The target was the bacterial CheY-P phosphatase CheX.

Target sequence: MKAEYINPFVSAAIDVFSTMLQCELTRGKLTIGNGAQPTMDISGVIGLSGRATGTVVLSLDRAVALSATEILLSQKCDSIDGDVIDAVGELTNMVAGRAKAGLEHLAMSLALPTVITGKNHVISFGSATQTLAIPFTCEWGGAVLEVGLVESPEVAAESMLAGAGATA

Starting nanobody, numbered sequentially along the chain: QVQLVESGGGLVQAGGSLRLSCGASGTISSFNAMGWYRQASGKQRELVASITKSGRTKYADSVKGRFTISRDNAKNTVYLQMNSLKPEDTAVYYCKATLFNSYGKYDYWGQGTQVTVSS

Modelled complex:
Amino acid sequence: MKAEYINPFVSAAIDVFSTMLQCELTRGKLTIGNGAQPTMDISGVIGLSGRATGTVVLSLDRAVALSATEILLSQKCDSIDGDVIDAVGELTNMVAGRAKAGLEHLAMSLALPTVITGKNHVISFGSATQTLAIPFTCEWGGAVLEVGLVESPEVAAESMLAGAGATA
Amino acid sequence: QVQLVESGGGLVQAGGSLRLSCGASGTISSFNAMGWYRQASGKQRELVASITKSGRTKYADSVKGRFTISRDNAKNTVYLQMNSLKPEDTAVYYCKATLFNSYGKYDYWGQGTQVTVSS
């Protein structure tokens, strides 16, 4: 995965939290991920397909998920239930959707989100997929965004031809 | 285009009951939240009741114990059972629905239905 492909997802996460939740995310250090992000309580998982394929994972502390849901629904939330699960899935949709708009040349489509709950759950990408992970903090707690994205052979070939065929 | 249509309004005597309904068209998605707002002449629109997809509810203090909100997720329909109606409940009642999707959070409003409670 090209390191610059994470940037639209990072920008999308910050933008979604700011605009939808009135919550400022502070990004931490980018790391190479492969499902080694422990201690989160709920994750939204969404597939991307098109001229690139991959997976986006948004993992949230319990407090972040509950607070986000409370703002989205204007209802007090004190447990992870169907409303919280739906909210996390839709937040993941929003992040992936906004990031996709910053990668229009890949003409990607989103799958339906899957939401995973449980302490210390691990989400593993295949060994051939390099992923990048960005931790965030906000006033409610922590979040992690993990993205694995692989260009199709056609896009990779186009990039090589464009570099070789640049006007001289 | 999502469209919300209210029904069930009308004229009723104080102490009476009405049941409002609001149906949605133009989407197959189940709304994350639905609810009712009202606006009396010369006043700001206020929340009456809301309900989430999983059934969490919120009521204005002025209607607690008299009004009951419910929904049918499969039909994208929300109901407001209004009992023990008072003249101060007279207003235009608006249906609201909220949908989350990959583009954001969207609020939809109906055109409103008049409820008039006579003494």

Nothing here was measured: the structures and the binding outcomes are all computed predictions.

Making p.Lys53Gln + p.Ser102Tyr + p.Lys105Trp in the starting binder, the initial reference, sent predicted binding sharply down. The binder's Lys53 in CDR2 had formed a salt bridge with target Asp86, while in CDR3 its Ser102 had rested against target Asn93 and its Lys105 had hydrogen-bonded to the backbone of target Leu72. The variant could not be placed reliably, so no single swap could be blamed.

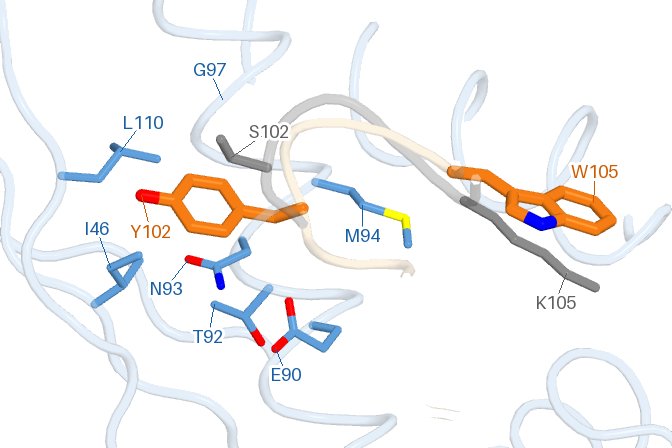
The p.Ser102Tyr and p.Lys105Trp swaps are overlaid on the earlier pose near target Glu90, Asn93 and Met94, with old side chains gray, new ones orange and target residues blue. The close-ups each come from a single predicted structure, whose polar contacts are dashed; a bond that most other predictions lack is treated as absent in the text.

Assessed with p.Arg56Leu, the binder was predicted to perform like the reference, which was kept. Its CDR2 arginine had made salt bridges with target Asp81 and Asp83, touched Cys77 and hydrogen-bonded to the Lys76 backbone. Leucine only grazed the aspartates, suggesting that this elaborate network was dispensable in the starting binder.

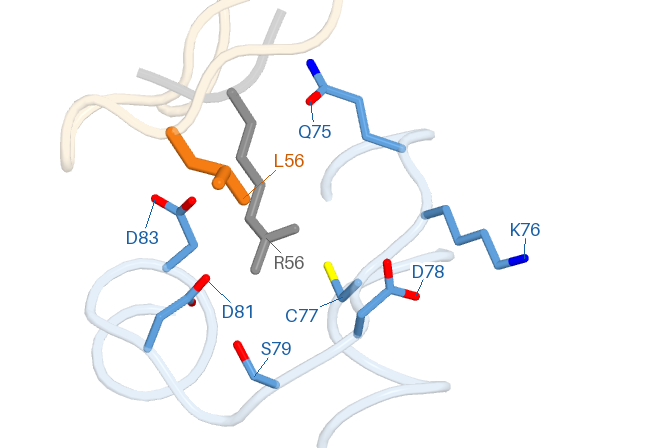
The p.Arg56Leu swap is shown beside target Lys76, Cys77, Asp81 and Asp83.

With p.Ser50Pro + p.Arg56Asn + p.Gly104Ala, the modelled hold on the target was essentially unchanged, and the swaps were left behind. In CDR2, proline replaced the serine's hydrogen bond to target Gln75 with simple packing, and asparagine reduced the arginine's network to a hydrogen bond with target Asp83. In CDR3, glycine had brushed target Met94, whereas alanine brushed Met20. Gains and losses could have cancelled.

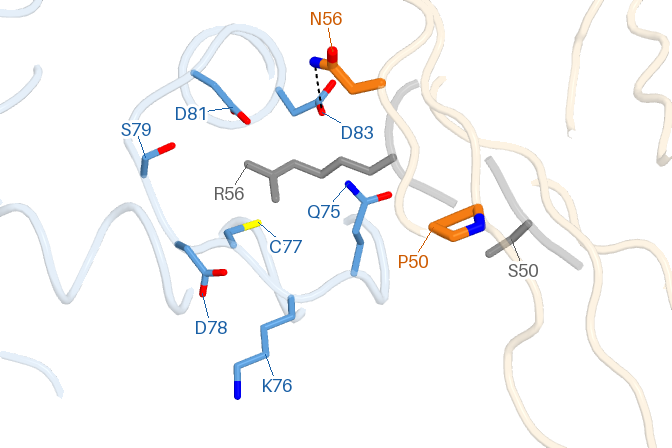
The p.Arg56Asn and p.Ser50Pro swaps are shown with target Gln75, Asp81 and Asp83.

Predicted binding after p.Ser54Glu was about the same, so the reference stood. The binder's CDR2 serine had hydrogen-bonded to target Asp83 through both side chain and backbone, while glutamate made no lasting contact. An acid beside an aspartate might have been expected to hurt, and the contacts did not explain the tolerance.

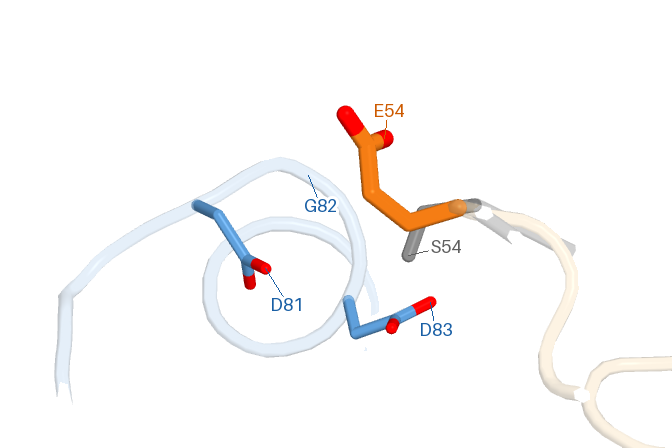
The p.Ser54Glu swap is shown near target Asp81, Gly82 and Asp83.

Making p.Tyr103Gln raised predicted binding, and this design became the reference. Neither tyrosine nor glutamine at this CDR3 position touched the target consistently. The gain may have come indirectly, through the loop's shape, but the contacts offered no explanation.

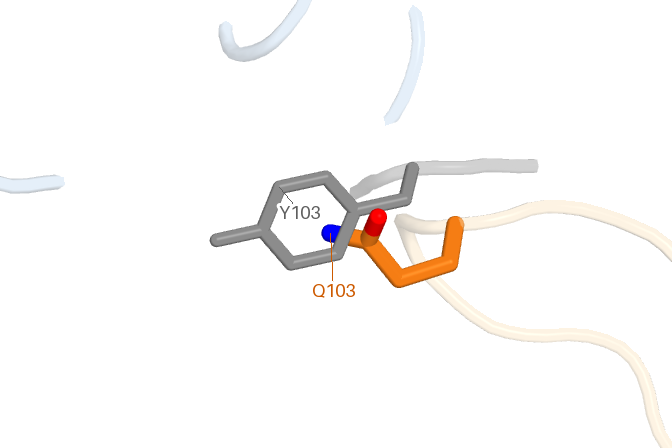
The p.Tyr103Gln swap is shown, with no target residue close enough to draw.

Given p.Asn32Tyr + p.Ser54Lys + p.Arg56Met, the binder was predicted to fall far short of the reference. Its Asn32 in CDR1 had lightly contacted target Leu73 and Asp86, its Ser54 had bonded to target Asp83, and its Arg56 had paired with target Asp78, Asp81 and Asp83. No dependable binding arrangement emerged. Other swaps at 54 and 56 had been tolerated singly, so the lost bonds alone were an unconvincing explanation. The set was dropped.

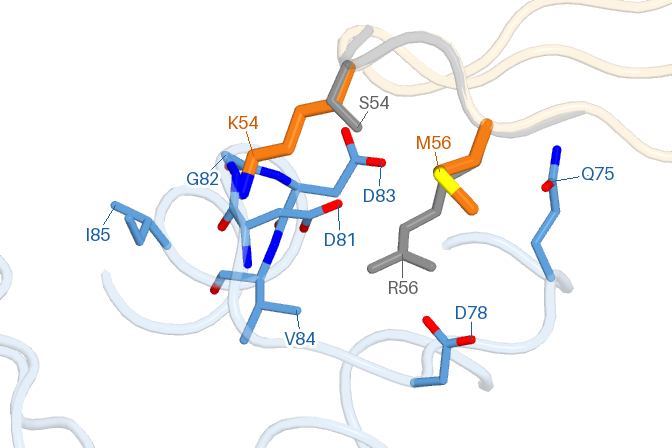
The p.Arg56Met and p.Ser54Lys swaps are overlaid on the earlier pose beside target Asp78, Asp81 and Asp83.

With p.Ser50Arg + p.Arg56Thr + p.Phe100Ser, the predicted hold loosened greatly, and the reference remained. The swaps replaced the serine bonded to target Gln75, the arginine serving the target's aspartates, and a CDR3 phenylalanine seated against target Leu72, Leu73 and Glu90. The variant's position on the target was too uncertain to read new contacts. Lost hydrophobic cover at 100 and crowding at 50 were plausible causes, though neither was isolated.

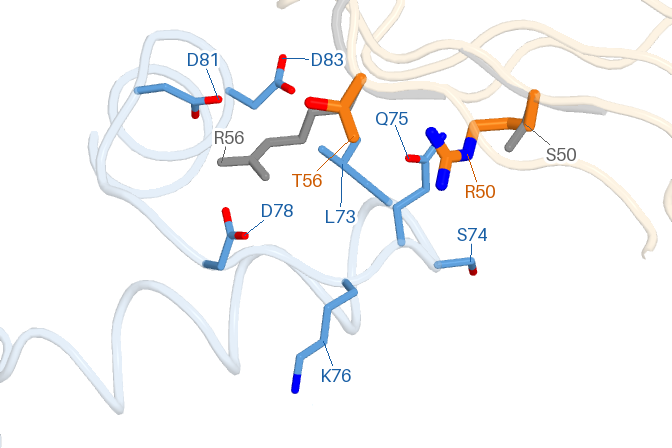
The p.Arg56Thr and p.Ser50Arg swaps are overlaid on the earlier pose near target Gln75, Asp81 and Asp83.

Binding after p.Lys53Ala was computed to be weaker, and lysine was retained. The binder gave up its salt bridge to target Asp86 for only a glancing contact with Asp83. Alanine has neither reach nor charge, and the result suggested that this helical aspartate needed a positive partner.

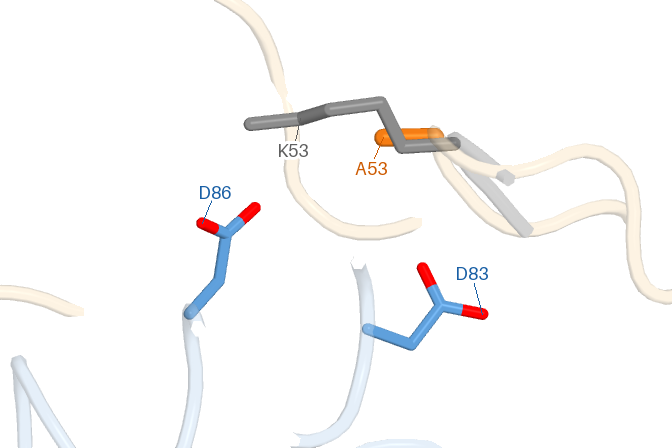
The p.Lys53Ala swap is shown with target Asp83 and Asp86.

Making p.Ser102Asn left predicted binding about where it was, and the reference did not change. Asparagine lay against target Asn93 just as serine had. A somewhat larger neutral, polar side chain apparently fitted here without adding anything useful.

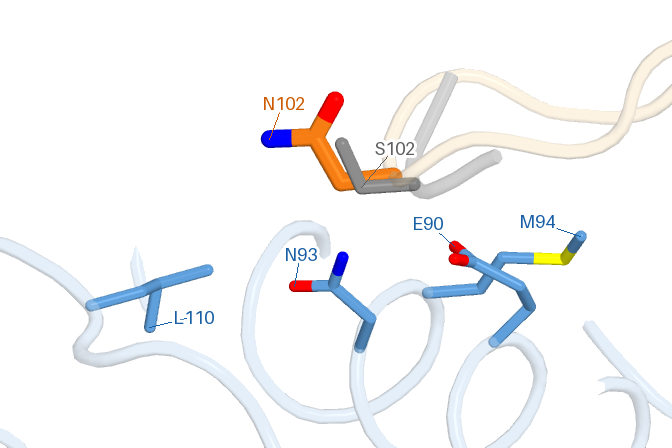
The p.Ser102Asn swap is shown near target Glu90, Asn93 and Met94.

Assessed with p.Ser102Asp, the binder underperformed the reference in the prediction, so the swap was dropped. The serine's packing against target Asn93 gave way to faint contacts with Asn93 and Met94. Aspartate is about the size of the tolerated asparagine, which pointed to charge as the problem, probably repulsion from the target's nearby Glu90.

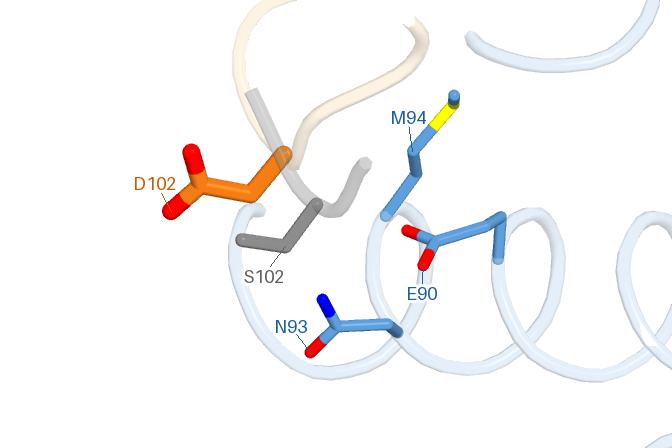
The p.Ser102Asp swap is shown beside target Glu90, Asn93 and Met94.

With p.Gly104Leu, the modelled hold loosened markedly, and glycine stayed. The binder's glycine had skimmed target Met20 and Met94, and leucine merely skimmed Met20, gaining no real packing for its bulk. That small difference did not account for the loss. Since alanine had been tolerated in a combination, limited room in this part of CDR3 seemed likelier than an absolute need for glycine.

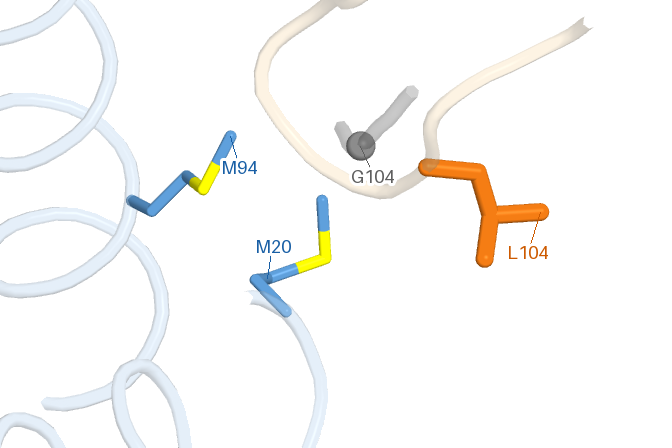
The p.Gly104Leu swap is shown with target Met20 and Met94.

Predicted binding after p.Ser102Gly was stronger, and this design, which also carried Gln103, became the reference. Serine had leaned on target Asn93, whereas glycine hydrogen-bonded through its backbone to target Glu90. Removing the side chain probably let CDR3 bend or approach the helix in a way that serine, asparagine and aspartate did not.

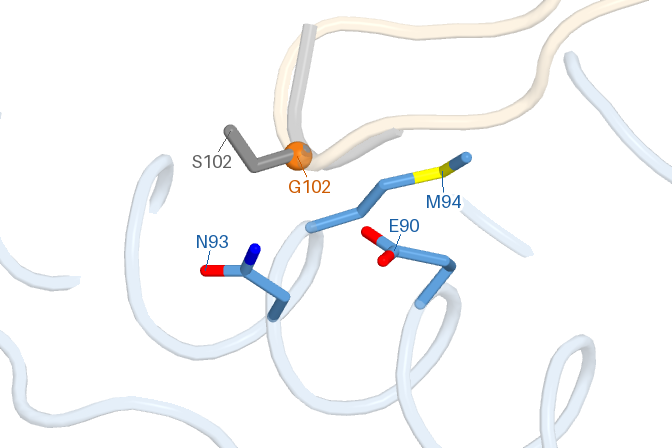
The p.Ser102Gly swap is shown near target Glu90, Asn93 and Met94.

Making p.Gly102Tyr lowered predicted binding, so glycine was kept. The binder's backbone bond to target Glu90 disappeared, and tyrosine settled against target Asn93. As with serine and asparagine, contact with Asn93 seemed a poorer bargain than the backbone bond, even with an aromatic ring to supply it.

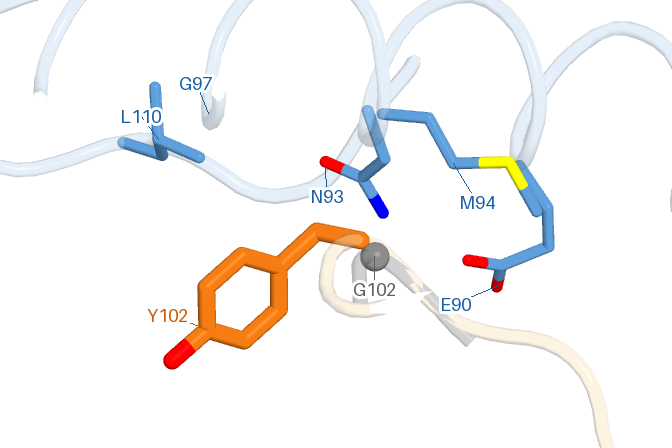
The p.Gly102Tyr swap is shown with target Glu90, Asn93, Met94 and Leu110.

Carrying p.Lys105Phe, the binder was predicted to match the reference, and the swap was not adopted. Lysine had lain along target Leu72 and hydrogen-bonded to its backbone. Phenylalanine lost that bond but nestled against target Leu72 and Met20. The binder's Phe100 also gained contact with target Asp86, and its Gln103 and Gly104 gained backbone bonds to target Glu90. These additions may simply have offset what lysine had provided.

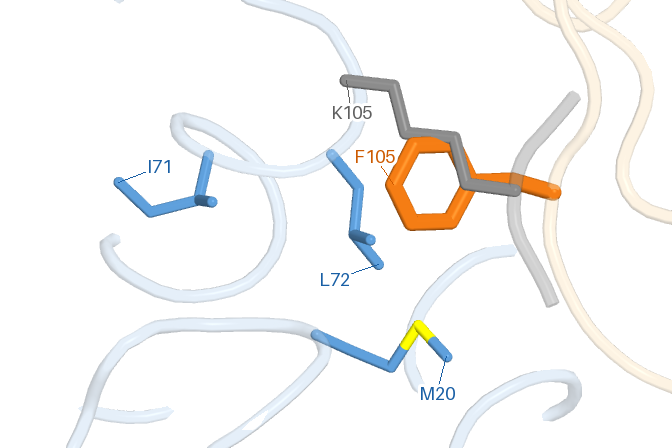
The p.Lys105Phe swap is shown beside target Met20, Ile71 and Leu72.

With p.Arg56Val, the predicted hold loosened, and the reference stood. Arginine had paired with target Asp78, Asp81 and Asp83, touched Cys77 and bonded to the backbones of Lys76 and Ser79. Valine made only marginal contact with target Gln75, Asp81 and Asp83. Leucine had shed similar interactions without penalty, so lost charge was not a sufficient explanation. Valine's branching close to the backbone, or the changes made to CDR3 since then, may have mattered.

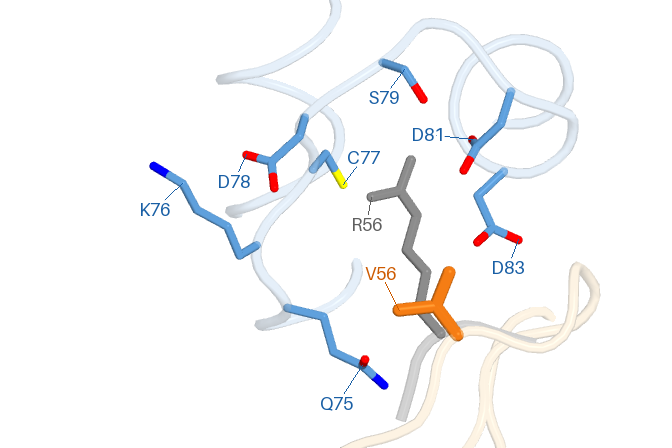
The p.Arg56Val swap is shown with target Gln75, Asp78, Asp81 and Asp83.

Binding after p.Thr52Ile + p.Ser54Arg + p.Lys58Arg was predicted to be much weaker, and none of these CDR2 swaps was kept. Isoleucine preserved the threonine's packing with target Leu73, Gln75 and Asp83 but lost its hydrogen bond to Asp83. Arginine at 54 gave up the serine's bonds to Asp83, instead bonding to the target's Gly82 backbone and pairing with Asp86. At 58, faint contacts with target Ser74 and Gln75 became a bond to the Ser74 backbone and packing against Gln75.

Meanwhile, the binder's Lys53 lost its salt bridge to target Asp86, and its Arg56 traded target Cys77 and Asp78 for a bond to Gln75. The new arginine at 54 may have displaced Lys53 while leaving Asp83 short of partners, but the swaps' effects could not be separated.

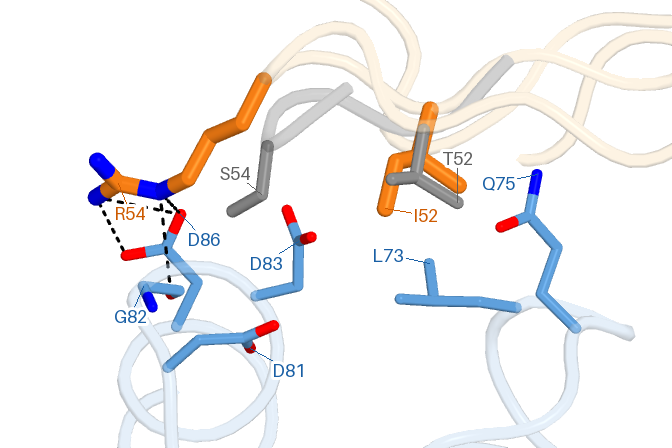
The p.Ser54Arg and p.Thr52Ile swaps are shown with target Leu73, Gln75, Gly82, Asp83 and Asp86.

Making p.Lys53Ser sent predicted binding far down, so lysine stayed. Serine still hydrogen-bonded to target Asp86, but the salt bridge was gone, and the binder's Thr52 lost its packing against target Leu73. Together with the alanine result, this suggested that a short, neutral residue could not replace the charged one, even when it reached the same partner.

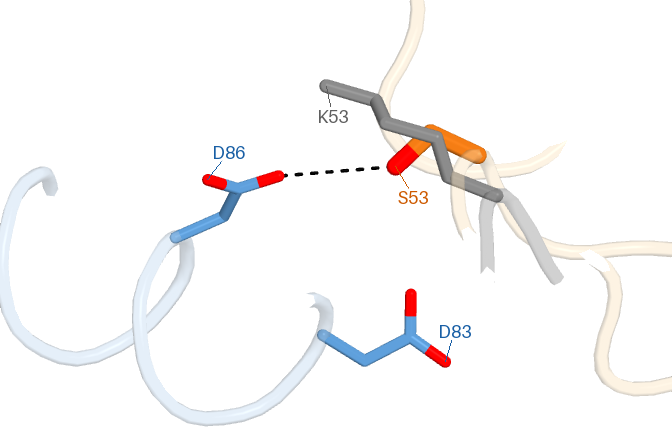
The p.Lys53Ser swap is shown beside target Asp83 and Asp86.

Assessed with p.Ala33Ile + p.Arg56Asn + p.Phe100Leu, the binder was predicted to outperform the reference and took its place. In CDR1, alanine had scarcely reached target Leu73, whereas isoleucine fitted against Leu73 and Gln75, contacts that the binder's Thr52 now lost. Asparagine at 56 replaced the arginine's wide network with hydrogen bonds to target Asp81 and Asp83 and, through its own backbone, to Gln75. Leucine at 100 kept the phenylalanine's contacts with target Leu72, Ala87 and Glu90 but released Leu73. Isoleucine thus seemed to take over the covering of Leu73, although no swap could be credited alone.

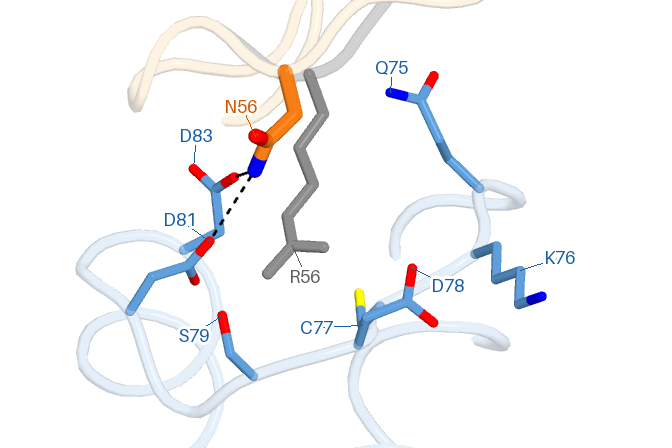
The p.Arg56Asn swap is shown with target Gln75, Asp81 and Asp83.

That design was the best overall, with a confidently modelled interface and far better predicted binding than the start. It carried p.Ala33Ile + p.Arg56Asn + p.Phe100Leu + p.Ser102Gly + p.Tyr103Gln.

Final sequence: QVQLVESGGGLVQAGGSLRLSCGASGTISSFNIMGWYRQASGKQRELVASITKSGNTKYADSVKGRFTISRDNAKNTVYLQMNSLKPEDTAVYYCKATLLNGQGKYDYWGQGTQVTVSS

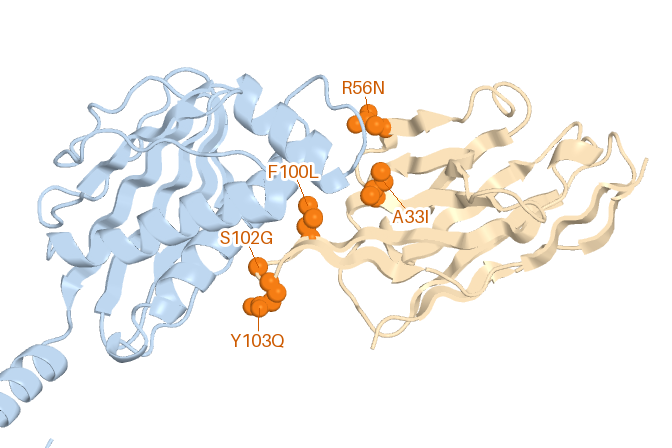
The whole final complex is shown with the target pale blue, the binder pale orange and the side chains that differ from the start as orange spheres.

Taken together, the predictions favored a binder that met the target's acidic residues with polar groups and covered its helical Leu72 and Leu73 with hydrophobic ones. The clearest need was lysine at binder position 53, paired with target Asp86. The best design surrounded target Asp83 with hydrogen bonds from Thr52, Ser54 and Asn56, although 54 and 56 tolerated some substitution and 56 did not need a charge. Its Ser50 bonded to target Gln75, while its Ile33 and Leu100, introduced together, covered target Leu73 and Leu72 respectively.

In CDR3, the predictions favored glycine at 102 for a backbone bond to target Glu90, glutamine over tyrosine at 103, and a very small residue at 104. Position 105 accepted either lysine or phenylalanine against target Leu72. The swaps to avoid were short, neutral residues at 53, valine at 56, an acid or a bulky ring at 102, and leucine at 104. Extra contacts did not by themselves mean better predicted binding, and the CDR2 combination that took Asp86 away from Lys53 fared much worse.